The target is a protein from a Candidatus Bathyarchaeota archaeon that contains a PadR N-terminal domain, a type of domain found in transcription regulators.

Target sequence: MKIDRNSNLRVRVIKTFTDILVIKYLKNKPSSSGYQILRYLNETLSIPFSPGTIYNEVYTLERKGFIKSSGNQDCRYYSLTVQGEELLNETVGKKKEIQDIVAEILSK

Starting binder, a 66-residue minibinder: SASAEKKRRLIREVKEAFEAYRRGEIETEAEYNRLFALFRRFLEIRPDLDDDERAEMAALLEDFRQ

In silico complex, binder last:
């Protein structure tokens, strides 16, 4: 059924950009907790990101230097770094290239 | 050693938190934030887990990611 397949495809495409979605959120809402990131993305995109998916992405982004954190063993708060802002700007600047890649994948 | 005991304690805490999540018992912002903090600490020690610890956590992590 097209509706079921569109929902699956939408989830796949959105989750391909989880790193950028986290970065965009933190640009607007610095010093946010993992719960706040999870809640926002789930509500905004109307798909259920699991906590594990979000936190693994957040951990990866932190290890790569795109976000930074502070806090204790009960809660951590995350903010975007200069490198994270640069990654966002670079990715947005590749919008046409990304569209072209998708068009090629979908070509006959 | 103190390091080994600290690792075992962290594994136990992570397991309890993931099991509580799977049972639907994580409800508040504070509880989710602690879950995230524990998961971060777990990922930091993951390269140091032995084969038995890895096998035990793999099943739990699969459930968590669903």
């Amino acid at each position: 059924m097209k509706i079921d397949r569109n929902s699956n495809l939408r989830v796949r495409v959105i989750k391909t950009f989880t790193d950028i979605l986290v970065i965009k959120y933190l640009k607007n809402k610095p010093s946010s907790s993992g719960y706040q990131i999870l809640r926002y993305l789930n509500e905004t995109l109307s798909i259920p990101f699991s906590p594990g998916t979000i936190y693994n992405e957040v951990y990866t982004l932190e290890r790569k230097g795109f976000i930074k954190s502070s806090g204790n063993q009960d809660c951590r708060y995350y903010s975007l770094t200069v490198q994270g802002e640069e990654l966002l700007n670079e990715t947005v600047g590749k919008k046409k290239e990304i569209q072209d890649i998708v068009a090629e994948i979908l070509s006959k | 050693s103190a390091s080994a005991e600290k690792k075992r304690r962290l594994i136990r805490e992570v397991k309890e938190a993931f099991e509580a999540y799977r049972r639907g018992e994580i409800e508040t912002e504070a509880e989710y934030n602690r879950l995230f903090a524990l998961f971060r600490r777990f990922l930091e020690i993951r390269p140091d887990l032995d084969d038995d610890e890895r096998a035990e956590m793999a099943a739990l992590l699969e459930d968590f990611r669903q």

The site includes the target's helical residues Gly34, Tyr35, Pro51, Gly52 and Tyr55, a loop carrying Gln73 and Asp74, and the strand residue Arg76. The binder approaches it mainly with helix 2, flanked by helices 1 and 3. Every structure and binding effect here is a computational prediction, with no experimental measurement behind it.

## Round 1

Problem: The starting binder receives Arg22→Ala + Ala37→Ser + Arg65→Phe. Arg22 in helix 1 has no lasting target contact, Ala37 in helix 2 rests on target Asp74, and Arg65 in helix 3 grazes target Ser50, Thr53 and Asn56. How does computed binding respond?

Solution: It goes up, and this becomes the working design. Ser37 hydrogen-bonds to the backbone of target Gln73, Phe65 lies against target Gly52, Thr53 and Asn56, and Ala22 stays uninvolved. The hydroxyl and the ring may both help, but neither is tested alone.

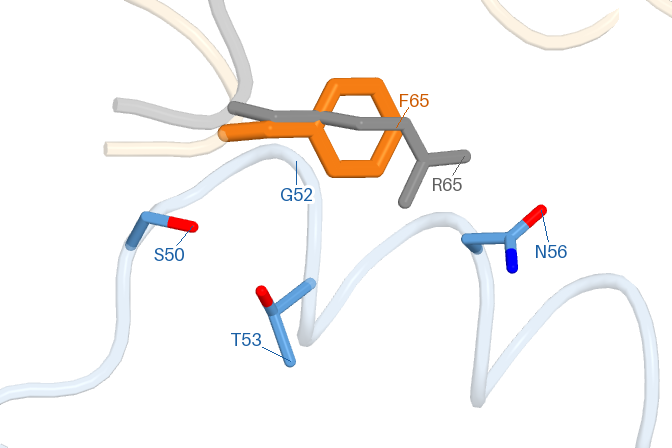
Arg65→Phe near target Ser50, Gly52, Thr53 and Asn56, with the old side chain gray, the new one orange and target residues blue. Dashes in these pictures mark polar contacts in a single prediction; the text follows the consensus of the predictions, so the two can differ.

## Round 2

Problem: Binder Phe36, in helix 2, nestles against target Gly34, Tyr35, Pro51 and Tyr55. What does Phe36→Trp do?

Solution: Computed binding goes down, so Phe36 stays. Tryptophan reaches target Ile54 and hydrogen-bonds to target Tyr78, but leaves target Tyr35 and Pro51. The larger ring apparently cannot sit where phenylalanine does.

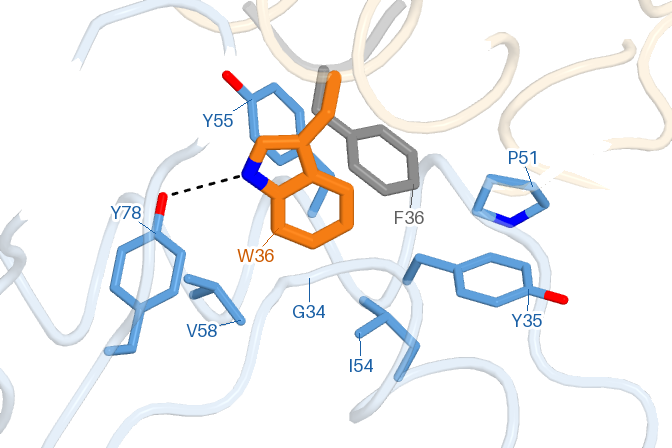
Phe36→Trp among target Gly34, Tyr35, Pro51, Tyr55 and Tyr78.

## Round 3

Problem: Binder Glu29, in helix 2, hydrogen-bonds to target Ser33 and leans on target Tyr35. What follows from Glu29→Arg?

Solution: Down goes computed binding, and Glu29 is kept. Arginine still meets target Tyr35, but loses the hydrogen bond and brings positive charge near target Arg39, probably causing repulsion.

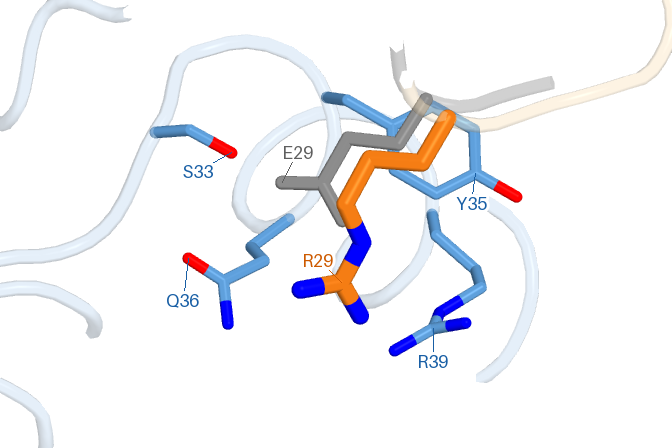
Glu29→Arg beside target Ser33, Tyr35 and Arg39.

## Round 4

Problem: Consider Glu27→Arg + Ser37→Ala + Arg40→Gly. Glu27, in a loop, has no stable contact, and Ser37 bonds to the target's Gln73 backbone. Arg40, in helix 2, touches target Tyr59 and the like-charged Arg76, and forms a salt bridge with target Glu62. What happens?

Solution: Computed binding goes down, leaving the working design unchanged. Ala37 rests on target Asp74 without the hydrogen bond, while Arg27 and Gly40 only brush target Tyr35 and Tyr55, respectively. Either trimmed side chain could be responsible.

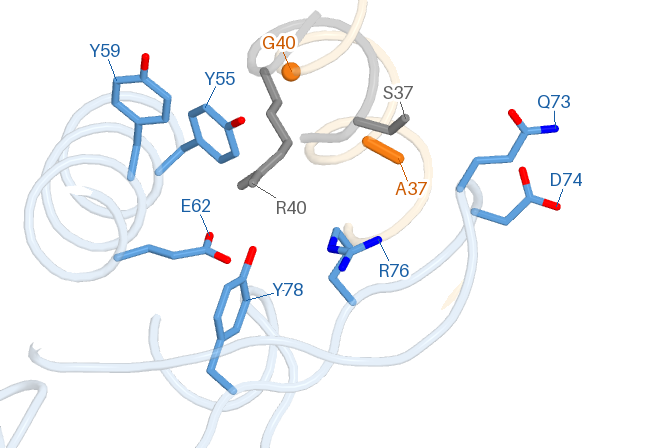
Arg40→Gly + Ser37→Ala near target Tyr59, Glu62, Gln73 and Arg76.

## Round 5

Problem: Binder Phe36 covers target Gly34, Tyr35, Pro51 and Tyr55, Phe39 in helix 2 meets target Tyr55 and Asn56, and Phe64 in helix 3 lies on target Pro51 and Gly52. How does Phe36→Trp + Phe39→Gly + Phe64→Trp fare?

Solution: Computed binding goes down sharply, and the set is dropped. No reliable placement of the binder emerges. Glycine removes a ring and tends to destabilize helices, which may compound the cost of Trp36.

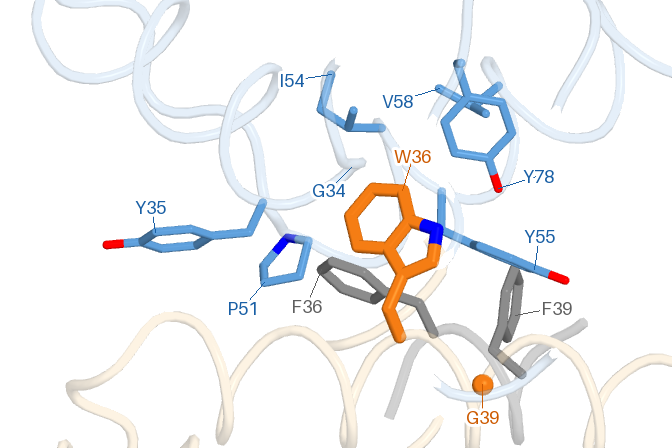
Phe36→Trp + Phe39→Gly with target Gly34, Tyr35, Pro51 and Tyr55.

## Round 6

Problem: Next is Tyr21→Leu + Asn33→Lys + Leu43→Met. Tyr21 in helix 1 touches target Pro51. In helix 2, Asn33 skims target Ser33, Tyr35, Asp74 and Cys75, and Leu43 meets target Tyr59. What is the effect?

Solution: The trio sends computed binding down and is discarded. Leu21 and Met43 keep the same partners, and Lys33 remains peripheral. Binder Phe36 loses target Tyr35 and binder Phe64 loses its backbone bond to target Gly52, so the cost may be indirect.

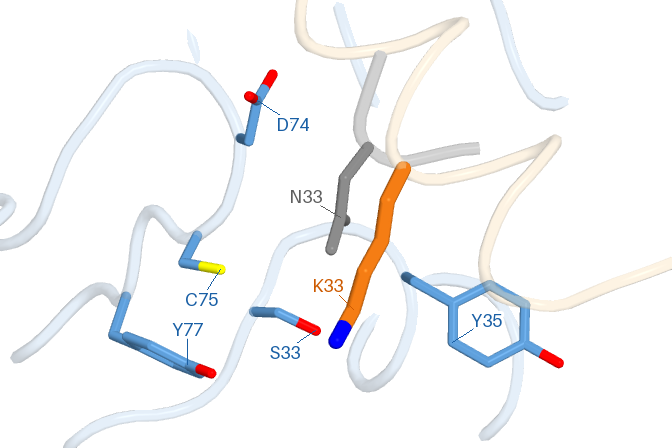
Asn33→Lys near target Ser33, Asp74 and Tyr77.

## Round 7

Problem: Binder Arg40 pairs with target Glu62 while lying near target Arg76. Binder Phe64 covers target Pro51 and Gly52, its backbone bonding to target Ser50 and Gly52. What comes of Arg40→Glu + Phe64→Trp?

Solution: Computed binding goes down, and neither is adopted. Glu40 forms a salt bridge with target Arg76 but now faces a like charge in target Glu62. Trp64 adds target Tyr55 and loses the bond to target Ser50. This round cannot separate the two effects.

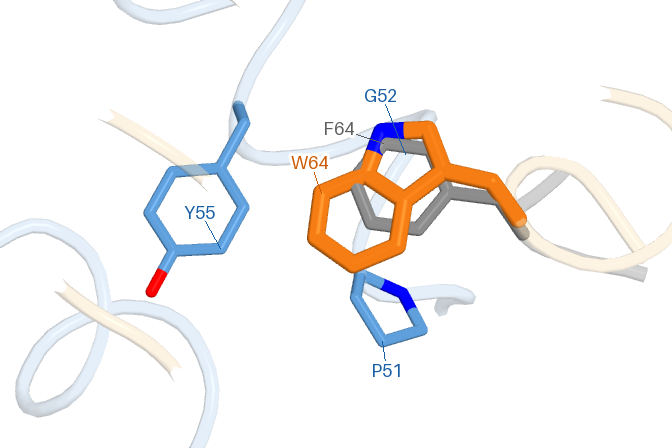
Phe64→Trp against target Pro51, Gly52 and Tyr55.

## Round 8

Problem: Binder Leu43 rests on target Tyr59, while Asp63 in helix 3 has no lasting contact. What does Leu43→Asp + Asp63→Pro bring?

Solution: Computed binding goes up, and both enter the working design. Asp43 hydrogen-bonds to target Tyr55, a good match of carboxylate and hydroxyl, although binder Arg40 loses target Tyr59 and Glu62. Pro63 makes no stable contact but might alter the local backbone, so credit cannot be assigned.

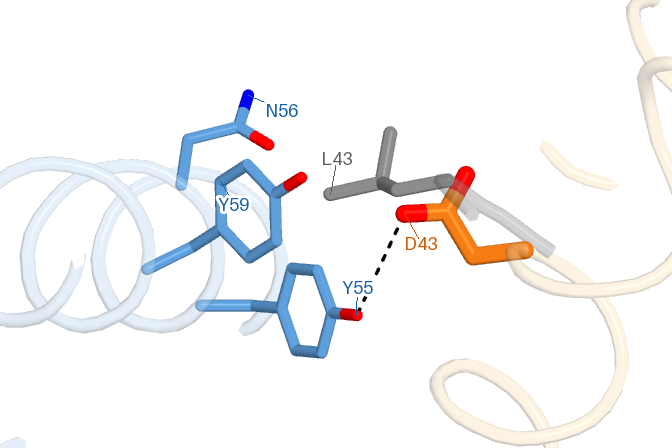
Leu43→Asp near target Tyr55, Asn56 and Tyr59.

## Round 9

Problem: Binder Glu44, in helix 2, now has no persistent target partner. What does Glu44→Asp do?

Solution: Computed binding holds about level, and Glu44 remains. Aspartate finds no partner either, so shortening this acid seems to matter little.

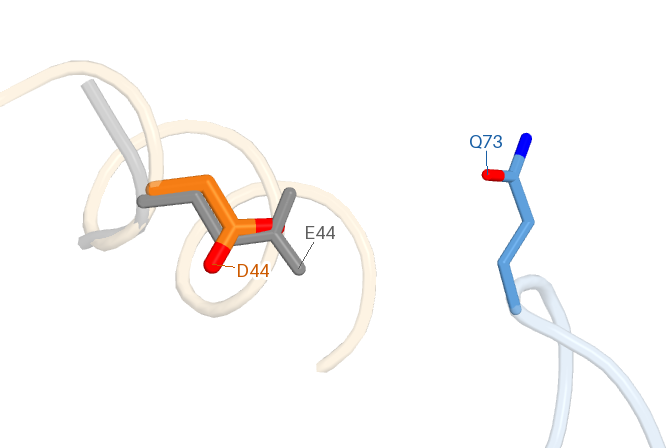
Glu44→Asp shown with target Gln73.

## Round 10

Problem: Binder Arg41, in helix 2, leans on target Gln73, and Phe64 covers target Pro51 and Gly52. How does Arg41→Leu + Phe64→His turn out?

Solution: With this pair computed binding goes down, so it is set aside. Leu41 only grazes target Gln73, and His64 retains just a backbone bond to target Ser50. The smaller, more polar ring probably suits the proline and glycine surface less well, though Leu41 may contribute.

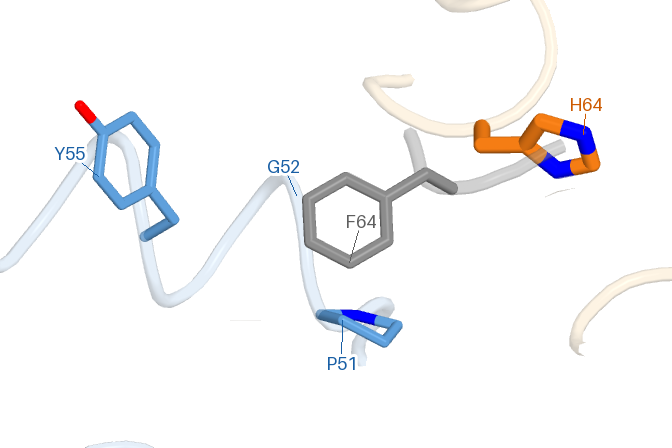
Phe64→His beside target Pro51, Gly52 and Tyr55.

## Round 11

Problem: Binder Phe64 lies on target Pro51 and Gly52, with backbone bonds to target Ser50 and Gly52. What does Phe64→Trp do alone?

Solution: Computed binding goes up, and Trp64 joins the working design. It keeps the Pro51 and Gly52 contacts but loses the Ser50 bond, while binder Glu29 gains a hydrogen bond to target Gln36. A broader ring may cover this surface better, though the contacts do not establish that. The result points toward Glu40 as the liability in round 7, albeit on a different background.

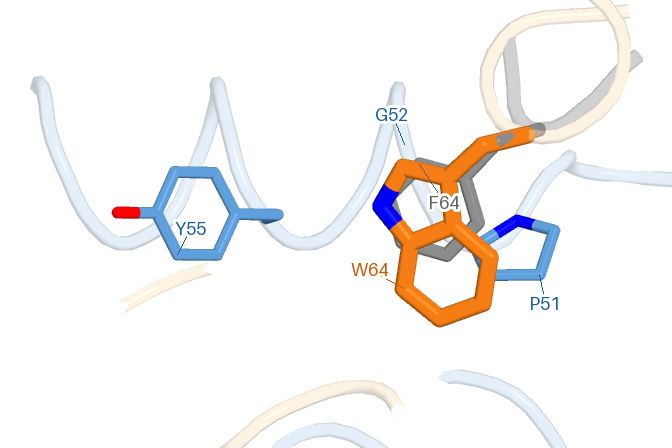
Phe64→Trp over target Pro51, Gly52 and Tyr55.

## Round 12

Problem: Binder Glu29 and Tyr32, in helix 2, both touch target Tyr35, and Glu29 also bonds to target Gln36. Binder Arg40 now lies along target Tyr55 and Arg76 and bonds to the target's Gln73 backbone. What follows Glu29→Asp + Tyr32→Asn + Arg40→Asp?

Solution: Computed binding goes far down, and all three are rejected. The binder has no dependable predicted position. Shortening three interface side chains at once plausibly removes too much contact.

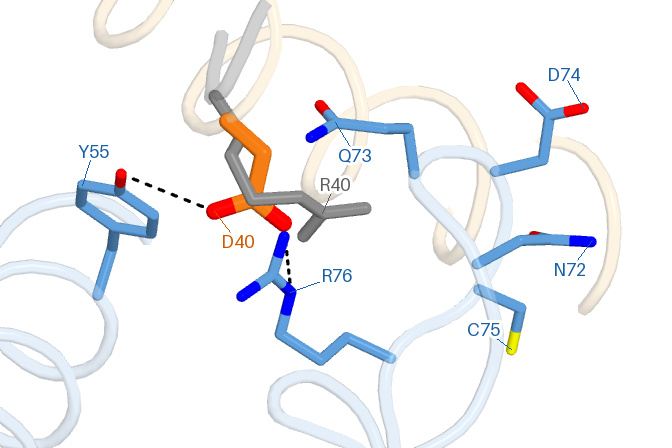
Arg40→Asp near target Tyr55, Gln73 and Arg76.

## Round 13

Problem: Binder Phe36 still meets target Gly34, Tyr35, Pro51 and Tyr55, while Leu61 in helix 3 has no stable contact. What about Phe36→Trp + Leu61→Met?

Solution: Computed binding goes down, and the working design stands. Met61 stays off the target. Trp36 trades target Tyr35 and Pro51 for Ile54, Val58 and Tyr78, much as in round 2, making it the likelier cause.

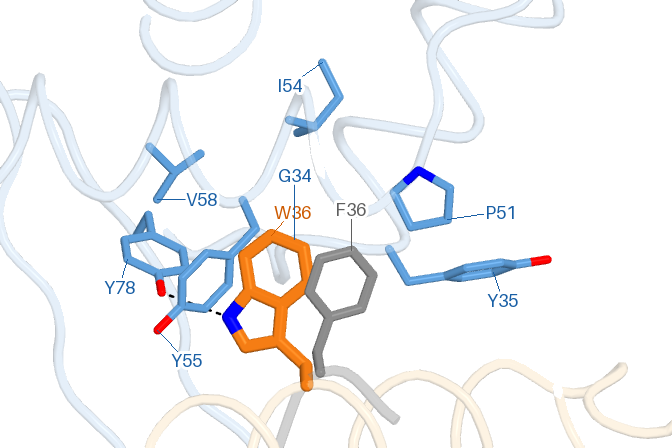
Phe36→Trp with target Tyr35, Pro51, Ile54, Val58 and Tyr78.

## Round 14

Problem: Take Glu27→Asn + Phe36→Lys + Phe65→Ile. Glu27 brushes target Tyr35, Phe36 sits among target Gly34, Tyr35, Pro51 and Tyr55, and Phe65 covers target Gly52. What results?

Solution: A steep drop in computed binding rules the set out, and no trustworthy complex is predicted. Putting lysine's charge into a largely nonpolar patch is a likely cause, though Phe65's ring is lost too.

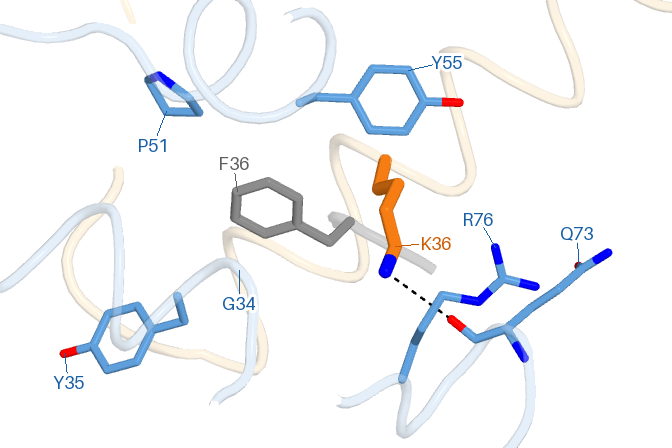
Phe36→Lys among target Gly34, Tyr35, Pro51 and Tyr55.

## Round 15

Problem: Binder Glu29 contacts target Tyr35 and Gln36, Arg40 contacts target Tyr55, Gln73 and Arg76, and Arg41 touches target Gln73. How does Glu29→Asp + Arg40→Lys + Arg41→Val compare?

Solution: Computed binding goes down a long way, so nothing carries forward. Asp29 exchanges the bond to target Gln36 for a salt bridge with target Arg39. Lys40 keeps the charge but not the bond to target Gln73, and Val41 loses contact. Releasing that target loop may outweigh the new salt bridge.

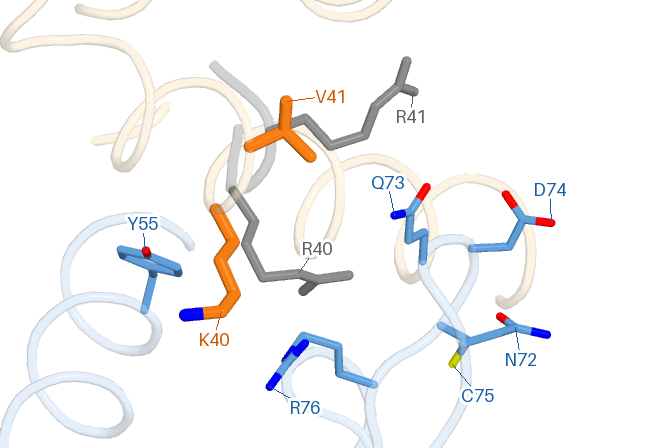
Arg40→Lys + Arg41→Val near target Tyr55, Gln73 and Arg76.

## Round 16

Problem: Binder Ser37 bonds to the target's Gln73 backbone and touches target Asp74, Asp43 bonds to target Tyr55, and Phe65 covers target Gly52. What does Ser37→His + Asp43→Lys + Phe65→Tyr do?

Solution: Computed binding goes down markedly, and the old residues stay. His37 bonds to target Gln73 itself in place of its backbone, Lys43 turns to target Asn56 and Tyr59, and Tyr65 keeps its predecessor's contacts. The original hydrogen bonds may fit better, but the contacts hardly explain so large a fall.

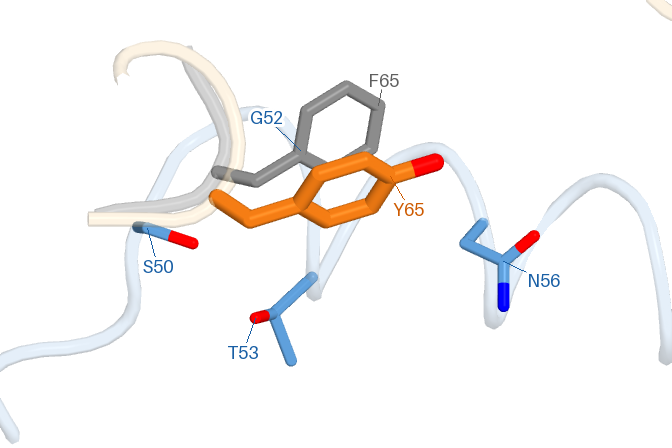
Phe65→Tyr beside target Ser50, Gly52, Thr53 and Asn56.

## Round 17

Problem: Binder Arg40 lies along target Tyr55 and the like-charged Arg76, and bonds to the target's Gln73 backbone. What does Arg40→Gly do alone?

Solution: Computed binding goes down, so Arg40 is retained. Glycine merely skims target Tyr55, and binder Asp43 loses its bond to that tyrosine. Arginine's contacts, and perhaps its better helix propensity, seem to outweigh any repulsion.

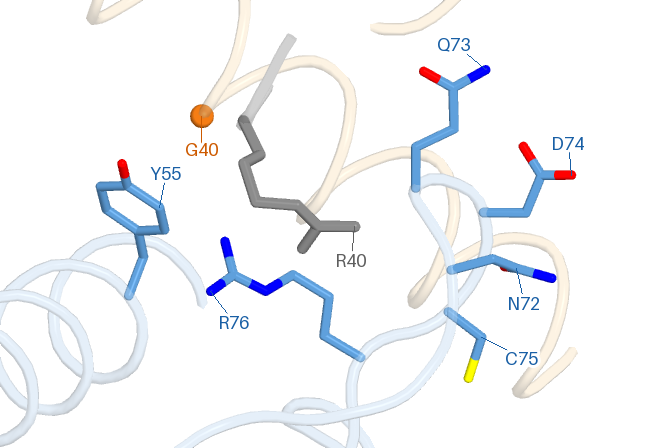
Arg40→Gly with target Tyr55, Gln73 and Arg76.

## Round 18

Problem: Binder Arg40 spans target Tyr55, Gln73 and Arg76, Trp64 covers target Pro51 and Gly52, and Phe65 meets target Ser50 and Gly52. What follows Arg40→Gly + Trp64→Phe + Phe65→His?

Solution: Computed binding goes far down, and the set is not kept. The binder shifts, Gly40 scarcely reaches target Tyr55, and neither Phe64 nor His65 holds a contact. Losing helix 3's grip probably adds to the cost of glycine.

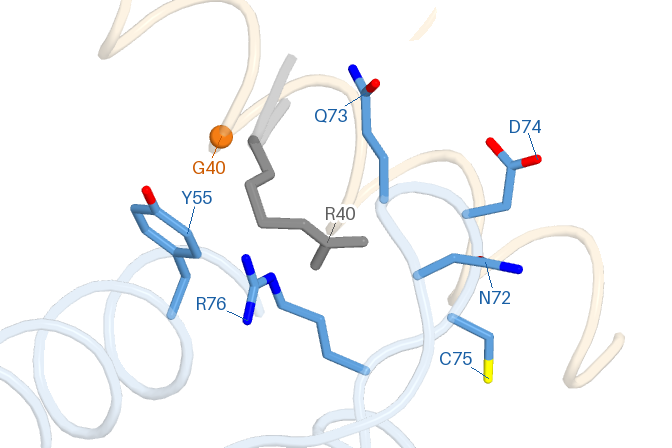
Arg40→Gly near target Tyr55, Gln73, Asp74 and Arg76.

## Round 19

Problem: Binder Phe36 rests on target Gly34, Tyr35, Pro51 and Tyr55, and Glu44 has no lasting partner. What comes of Phe36→Trp + Glu44→Asp?

Solution: Computed binding goes down, and both are left out. Trp36 again gives up target Tyr35 and Pro51 while reaching target Tyr78, and Asp44 finds no partner. Since Asp44 alone made little difference, tryptophan is the probable cause.

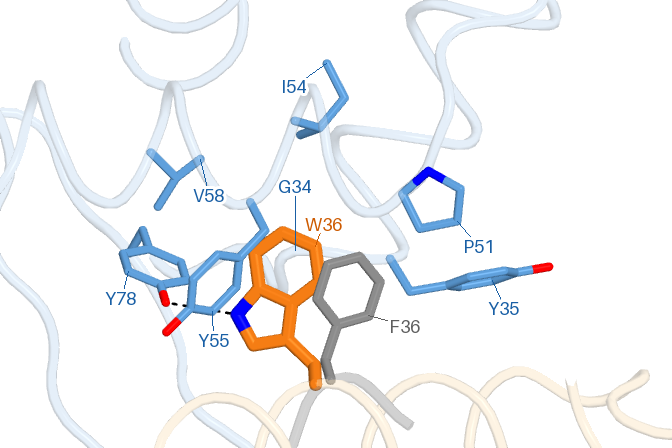
Phe36→Trp amid target Tyr35, Pro51, Tyr55 and Tyr78.

## What the predictions favor

The best design is that of round 11, carrying Arg22→Ala + Ala37→Ser + Leu43→Asp + Asp63→Pro + Phe64→Trp + Arg65→Phe. Its computed binding is far above the starting binder's, and its interface is predicted with confidence.

Final binder: SASAEKKRRLIREVKEAFEAYARGEIETEAEYNRLFSLFRRFDEIRPDLDDDERAEMAALLEPWFQ

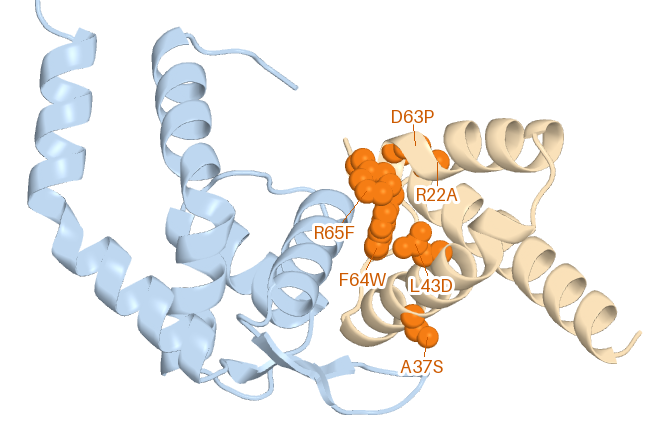
The whole final complex, with the target pale blue, the binder pale orange and side chains that differ from the start as orange spheres.

The predictions favor aromatic rings of the right size. Binder Phe36 suits target Gly34, Tyr35, Pro51 and Tyr55, while the larger Trp64 suits target Pro51 and Gly52, with Phe65 alongside. Binder Tyr21, Tyr32 and Phe39 add contact with target Pro51, Tyr35 and Tyr55, respectively, though none is tested alone.

Around these rings, the favored design places polar side chains. Binder Glu29 bonds to target Gln36, Ser37 and Arg40 to the target's Gln73 backbone, and Asp43 to target Tyr55, while Arg41 leans on target Gln73. Of these, only Glu29 and Arg40 are supported by single substitutions.

The clearest things to avoid in the binder are tryptophan at 36, arginine at 29 and glycine at 40. Combined substitutions also caution against lysine at 36, an acid at 40 and histidine at 64 or 65.